Side-chain swaps in a nanobody against a thioesterase domain

The target is a thioesterase domain-containing protein from Bacilli.

Target sequence: MKQLTNLHEVITGQSAPPPCDVTLGVHLTEARDGYAKGVWTVSESLLNGNGVIMGGFVGAAADIMMAYAVTTLLRDDQLHASINLQTTFHRPMEAGEAEIEAQVEKFGRTIAYVTATVRQNGKEVASATSSVLIMDKR

Starting nanobody, numbered sequentially rather than by an antibody scheme: QLQLVESGGGLVQAGGSLRLSCTASGSYPSIGWFRQGPGKEREFVAYIIRIDGNTYYADSVKGRFTISRDNAKNTLYLQMNSLKSEDTAVYYCAAFVYGGEEFYHVWGKGTRVTVSS

Predicted complex (target, then binder):
């Protein structure tokens, strides 16, 4: 499957990641069977006035990983698009390394439900959910 | 500033073994080995994820090469067994770094491996 092969090439640096990954500092490290995991290198440029990561960036980073998780289950003739994205913030995040894990909880014919967890220093700092539309390529 | 220094290259007969080392002077999310044979483009060899130790190999080296890390020394290893003449190449340690609209590799200077028949 070309989509899964492309994800493995991104993981090993054989292919360039999408531009949004580069902008946010999200590194895909594992992708299989409705699951994706990565390391987020959080730049100080993402901090708000209180020295905490702006919540919108946390949502975007989680969204990247949830998209990867869905992609592991797509056929080569399918696309996906987010319907919604909800993020819950549990603890403040700092610049530095964080870990993001995403899991497809339900994979239907037209709708998938995906969750993500963001951890920093061993603690869950945020979680996210998303409903995703599955479409055929034209 | 991440810096990577390879060592351990040399001349070895086909069927032999060699272990390459790469010492890192910094932090990285993942790291691996690439190689460039004579007249060829640089190609992927092996890769290891720092945080969980997952490994990935090119099909041409599976079962013959083993990648590993020594966390205490911040050193990456490539154990190369059952070497073939087509393994002759300059071997590069590489880490991929990106953020803030840049994507780039940090590369070592390379170490030469020559496999004679």

All structures and binding outcomes here are computed predictions, not measurements.

What's the verdict on swapping Glu101 to Gly, in the binder's third binding loop, CDR3?

Result: Favourable, with far better predicted binding. Both residues only graze the target's Val22, but the surroundings rearrange. The binder's Tyr98 leaves target Pro17 and Asp21 and gains hydrogen bonds to the backbone of Val22 and Thr23, while binder Phe96 replaces Pro29 against target His27. Glycine's flexibility may let the loop settle better. This design becomes the running best.

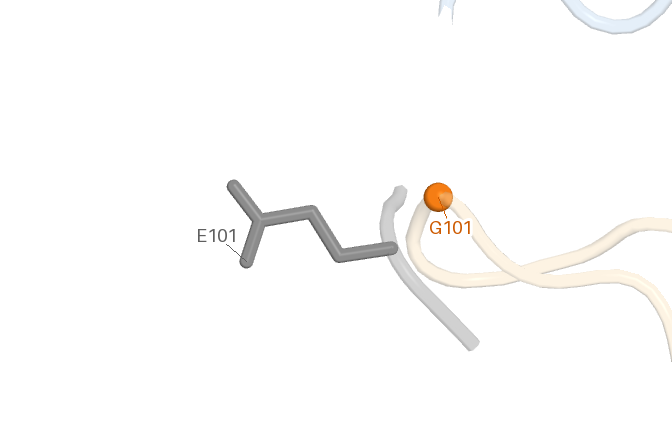
Glu101 (gray, overlaid on the new pose) to Gly (orange), with target residues, blue in other close-ups, too distant to be drawn. Each close-up shows one of several predicted models, with close polar atoms joined by dashes; the discussion ignores those that don't recur across predictions.

How does Asp52 to Trp, in the binder's CDR2, alter the interaction?

Result: The predicted interaction is diminished. Aspartate sits near the like charge of target Glu30, whereas tryptophan spreads over target Thr29, Lys37, Gly38, Val39 and Glu99. Meanwhile binder Tyr98 trades its hydrogen bonds to the target backbone at Val22 and Thr23 for bonding at Val26. The added bulk may cost more elsewhere than it earns locally.

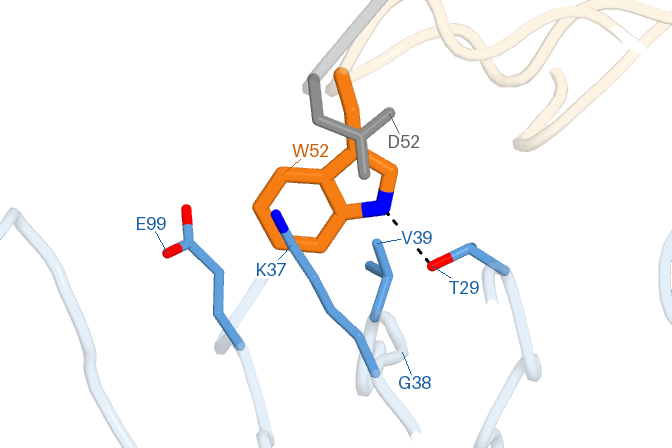
Asp52 to Trp, with target Thr29, Lys37, Gly38, Val39 and Glu99.

Is the binder's Asp52 to Gln harmful or helpful?

Result: Very harmful, the prediction suggests. Glutamine removes the negative charge near target Glu30, yet the binder can no longer be placed reliably. Relieving that repulsion is apparently not enough, and the longer side chain may fit poorly.

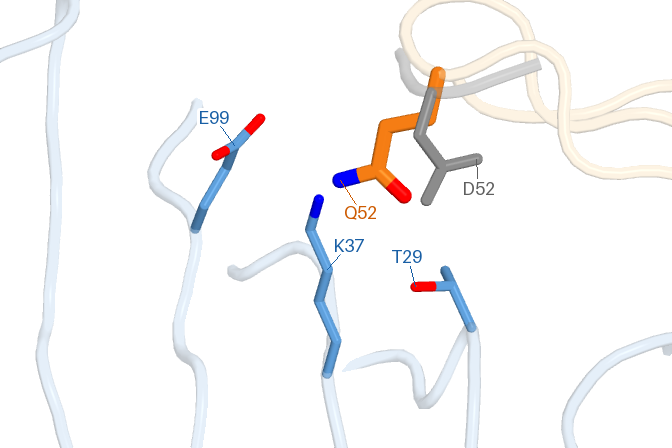
Asp52 to Gln, overlaid on the earlier pose, with target Thr29, Lys37 and Glu99.

What's the verdict on Arg50 to Tyr, also in the binder's CDR2?

Result: Unfavourable, with much weaker predicted binding. Arginine forms a salt bridge with target Glu97. Uncharged tyrosine finds no lasting partner, and the binder shifts position, which suggests that the charge pair helps to locate it.

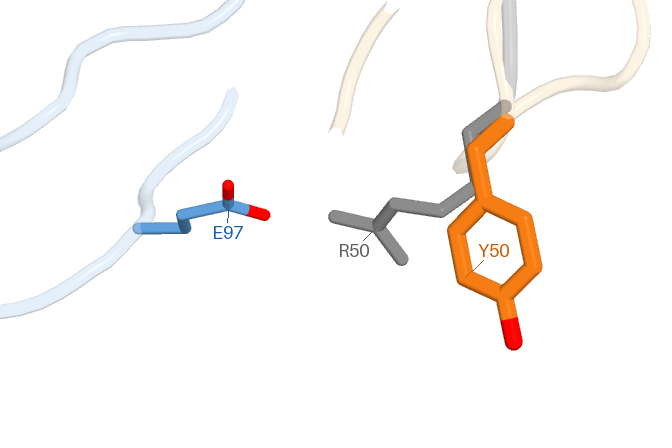
Arg50 to Tyr, with target Glu97.

What does Phe103 to His, in the binder's CDR3, do to the interaction?

Result: The modelled interaction is greatly diminished. Phenylalanine lies against target Pro17, Val22, Gly25, Val26 and His27, and with histidine no dependable arrangement of the complex emerges. A smaller, more polar ring probably suits this largely nonpolar patch badly.

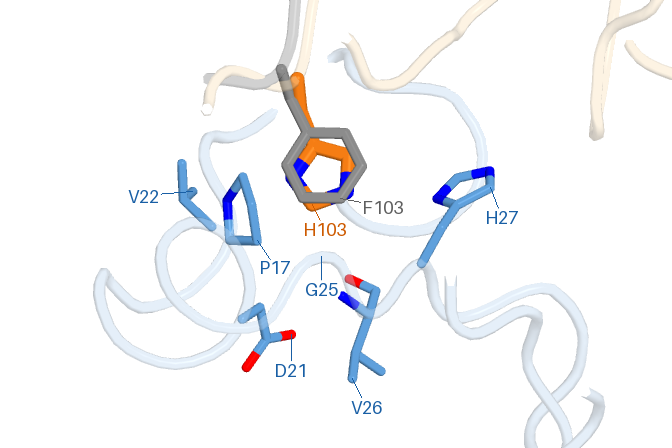
Phe103 to His, with target Pro17, Asp21, Val22, Gly25, Val26 and His27.

Does Ser30 to Tyr, in the binder's CDR1, help or harm?

Result: It is predicted to do great harm. Serine only brushes target His27, and tyrosine leaves the binder's placement uncertain. A residue that makes little contact may still have no room to grow.

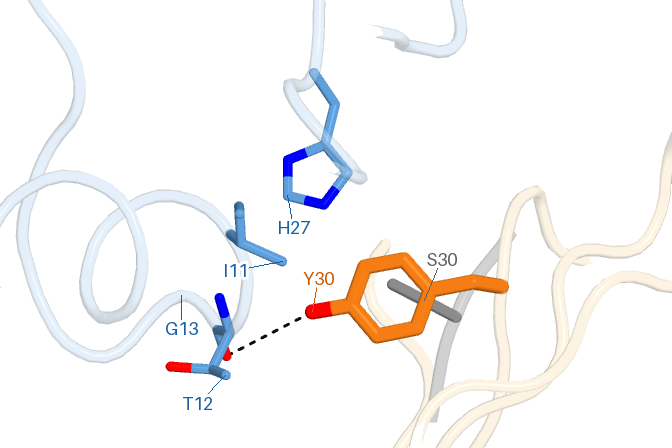
Ser30 to Tyr, with target Ile11, Thr12, Gly13 and His27.

What's the verdict on Tyr56 to Leu, at the far end of the binder's CDR2?

Result: Unfavourable, as computed binding falls sharply. Tyrosine rests on target Ile11 and Thr12 and hydrogen-bonds to the backbone of Thr29. Leucine's branched side chain cannot make that bond, but without a trustworthy model of this complex the cause stays open.

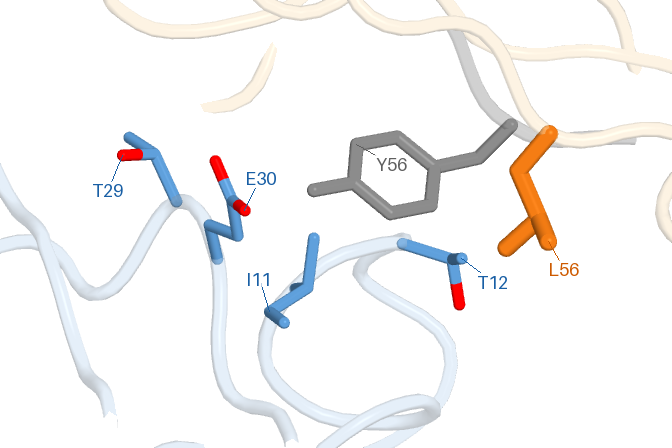
Tyr56 to Leu, with target Ile11, Thr12, Thr29 and Glu30.

How does Tyr47 to Phe, in the binder's framework just before CDR2, change the interaction?

Result: It weakens the predicted interaction. Either ring touches target Thr12, so the direct contact does not explain the drop. Some packing is gained elsewhere, but binder Phe96 leaves target His27, and binder Tyr98 loses its hydrogen bonds to the target backbone at Val22 and Thr23. The hydroxyl may help indirectly to seat the binder.

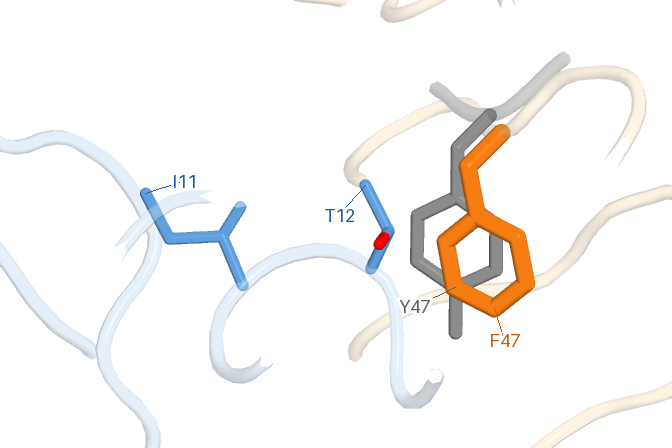
Tyr47 to Phe, with target Ile11 and Thr12.

Is Ile49 to Thr, where the binder's CDR2 begins, harmful or helpful?

Result: Severely harmful, by prediction. Isoleucine presses against Thr29 on a target strand, and the threonine design finds no convincing position on the target. The smaller, polar side chain probably cannot supply the same nonpolar packing.

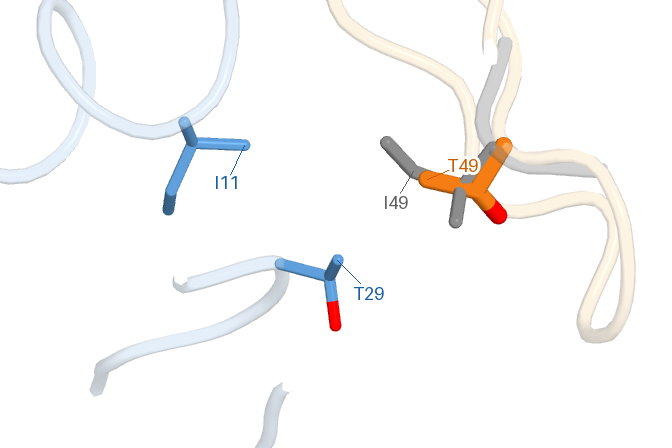
Ile49 to Thr, overlaid on the earlier pose, with target Ile11 and Thr29.

What's the verdict on Pro29 to Ile, in the binder's CDR1?

Result: Favourable, as predicted binding improves. Proline has no consistent contact in the running best, whereas isoleucine reaches target His27, plausibly giving that ring a nonpolar surface to lean on. Binder Phe44 also gains target His8, and binder Tyr98 bonds to the backbone of target Gly25, though CDR3 gives up some packing on target Pro17 and Val22. This design, carrying Gly101 and Ile29, becomes the running best.

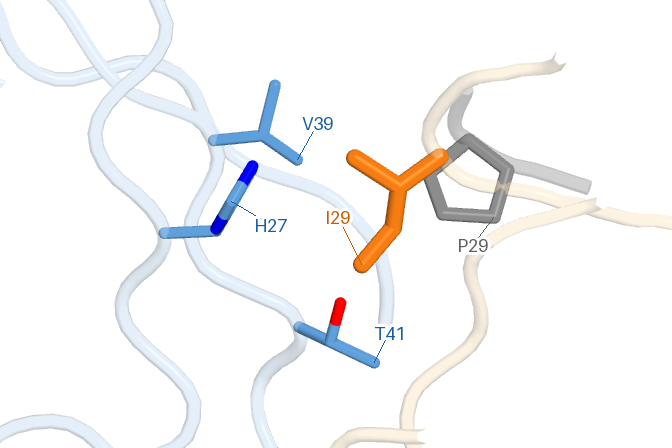
Pro29 to Ile, with target His27, Val39 and Thr41.

How does Phe96 to Leu, in the binder's CDR3, alter the interaction?

Result: It leaves the predicted interaction essentially unaltered. Phenylalanine touches target Gly13 and His27, while leucine keeps only His27. A sizeable hydrophobic side chain seems sufficient here, aromatic or not. The running best keeps Phe96.

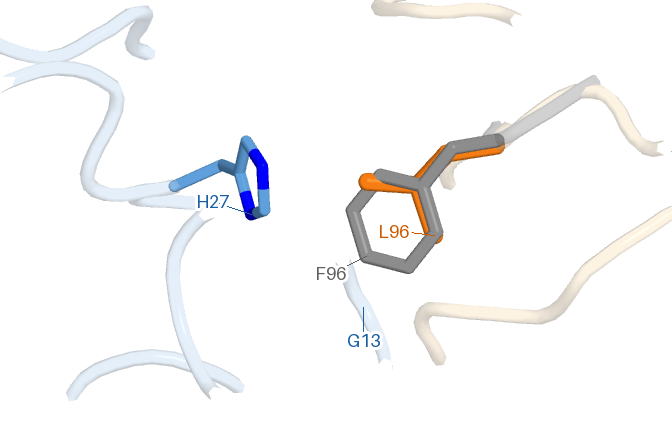
Phe96 to Leu, with target Gly13 and His27.

Does the binder's Asp52 to Thr harm or help?

Result: The expected harm is large. In the current running best, aspartate forms a salt bridge with target Lys37 while still lying near Glu30. Threonine merely rests against Lys37. The lost charge could matter, as could threonine's branching close to the backbone, and this swap cannot separate the two.

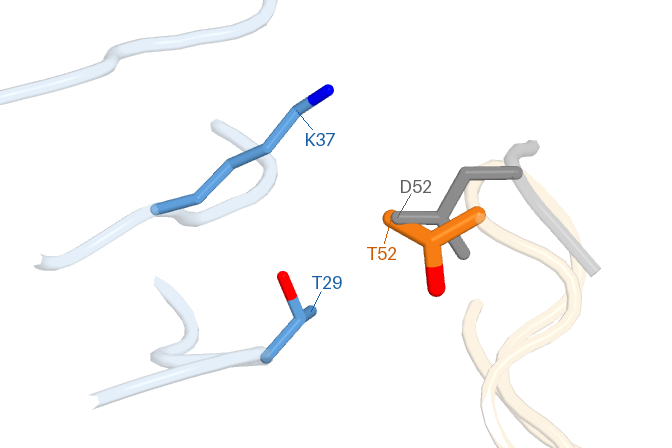
Asp52 to Thr, with target Thr29 and Lys37.

What's the verdict on the binder's Phe103 to Tyr?

Result: Unfavourable, with far weaker modelled binding. Tyrosine keeps much of phenylalanine's packing and adds hydrogen bonds to the backbone of target Gly25 and Val26. However, binder Tyr98 loses its own bonds to target Thr23 and Gly25. Taken with the histidine design, this suggests that a polar group is unwelcome here, even when it finds partners.

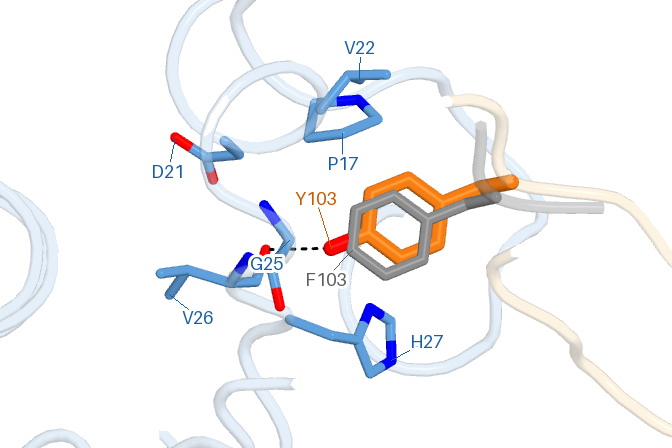
Phe103 to Tyr, with target Pro17, Asp21, Val22, Gly25, Val26 and His27.

What does the binder's Asp52 to Asn do to the interaction?

Result: The computed interaction stays about the same. Asparagine gives up both the salt bridge to target Lys37 and the repulsion from Glu30, and hydrogen-bonds to Glu99 instead. Nearby, binder Asn54 loses its bond to target Glu30. Since tryptophan, glutamine and threonine all fare worse, the compact shape shared by aspartate and asparagine seems to matter more than charge. The running best keeps Asp52.

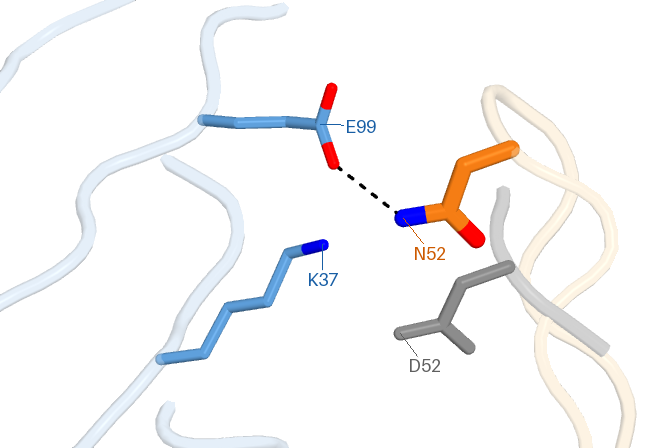
Asp52 to Asn, with target Lys37 and Glu99.

Is the binder's Arg50 to Asn harmful or helpful?

Result: Harmful, going by the prediction. The salt bridge with target Glu97 dwindles to a glancing contact. As with tyrosine, the likely shortfall is the lack of a positive charge on a long side chain.

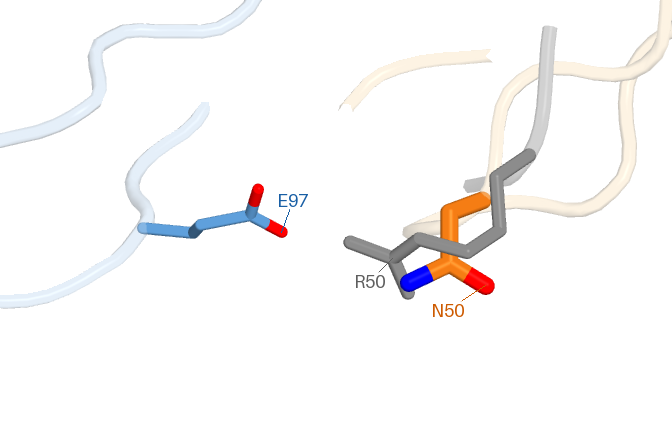
Arg50 to Asn, with target Glu97.

What's the verdict on the binder's Ile49 to Ser?

Result: Unfavourable, with a steep drop in predicted binding. Serine scarcely reaches target Thr29, where isoleucine packs, and despite some new packing elsewhere, binder Asp52 loses its salt bridge to target Lys37. Serine and threonine together point to a need for hydrophobic bulk here.

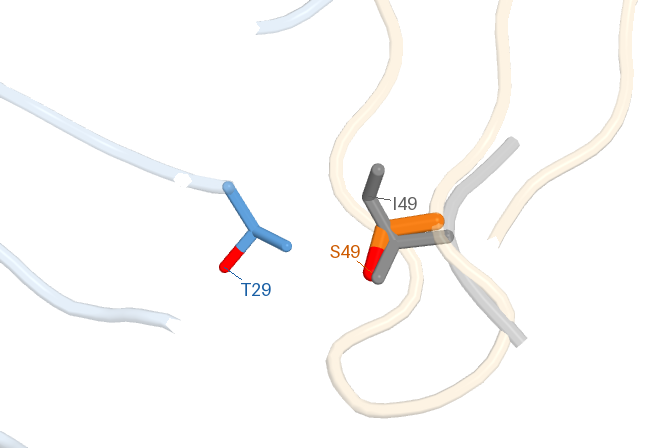
Ile49 to Ser, with target Thr29.

How does the binder's Tyr56 to Ser affect the interaction?

Result: The modelled interaction is about unchanged. Serine loses tyrosine's contacts with target Ile11, Thr12 and Thr29, but binder Tyr47 picks up target Ile11 and binder Ile29 picks up target Val39, which may compensate. Tyrosine thus looks dispensable, and leucine's trouble may lie in its shape, although that swap is made on an earlier running best. Tyr56 stays.

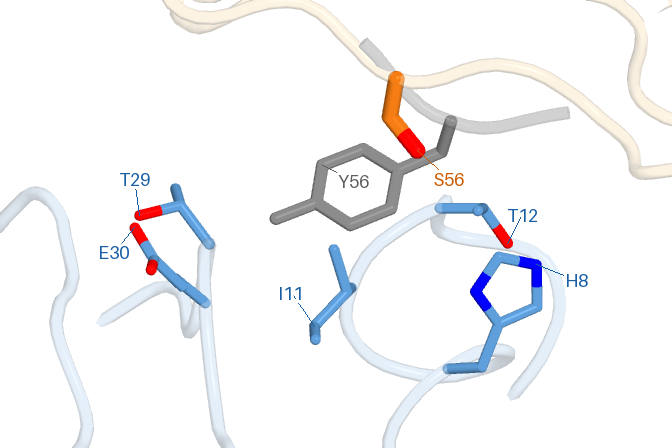
Tyr56 to Ser, with target His8, Ile11, Thr12, Thr29 and Glu30.

Does the binder's Tyr47 to Arg help or harm?

Result: It harms predicted binding greatly. Arginine still touches target Thr12 and adds hydrogen bonds to His27 and the backbone of Ile11. Around it, though, binder Phe44, Tyr56 and Phe96 lose contact with target His8, Thr12 and Gly13, respectively. A long, charged side chain may disturb more packing than its bonds repay.

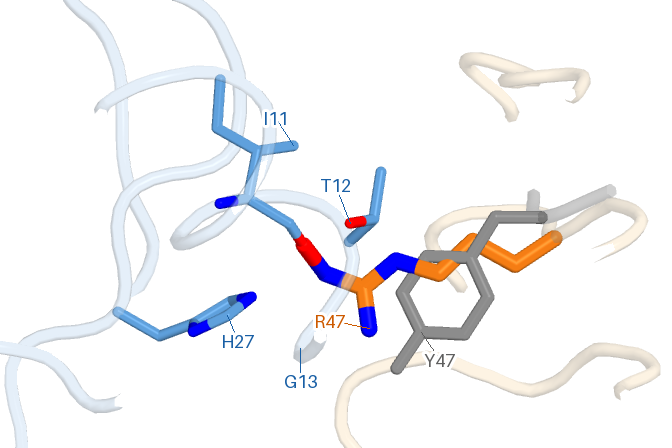
Tyr47 to Arg, with target Ile11, Thr12, Gly13 and His27.

The best design overall carries Glu101 to Gly and Pro29 to Ile. It is predicted to bind far better than the start, with moderate confidence in the modelled interface.

Final sequence: QLQLVESGGGLVQAGGSLRLSCTASGSYISIGWFRQGPGKEREFVAYIIRIDGNTYYADSVKGRFTISRDNAKNTLYLQMNSLKSEDTAVYYCAAFVYGGGEFYHVWGKGTRVTVSS

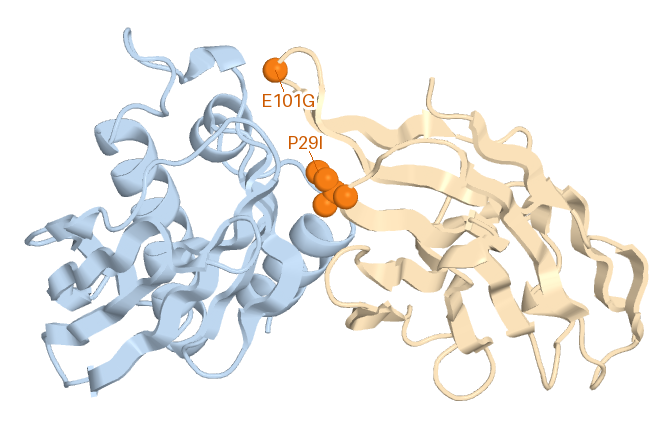
The final complex, with the target pale blue, the binder pale orange and the changed residues Ile29 and Gly101 as orange spheres.

What, then, does this target want from a binder? Along the target's stretch from Val22 to His27, the predictions favour nonpolar packing: phenylalanine at binder position 103, isoleucine at 29, and phenylalanine or leucine at 96. They also favour glycine at 101, possibly because it lets binder Tyr98 hydrogen-bond to the target backbone at Val22 and Thr23, although Tyr98 itself is never swapped.

Elsewhere they favour binder Tyr47 against target Thr12, hydrophobic Ile49 against target Thr29, and positive Arg50 paired with target Glu97. Binder position 52 does best with a compact aspartate or asparagine, and 56 accepts tyrosine or serine.

In the binder, the predictions argue against polar rings at 103, small polar residues at 49, losing the charge at 50, a bulky ring at 30, leucine at 56, phenylalanine or arginine at 47, and larger or beta-branched residues at 52. Extra contacts at a swapped position are no guarantee of better predicted binding, so each swap is best judged together with what its neighbours gain and lose.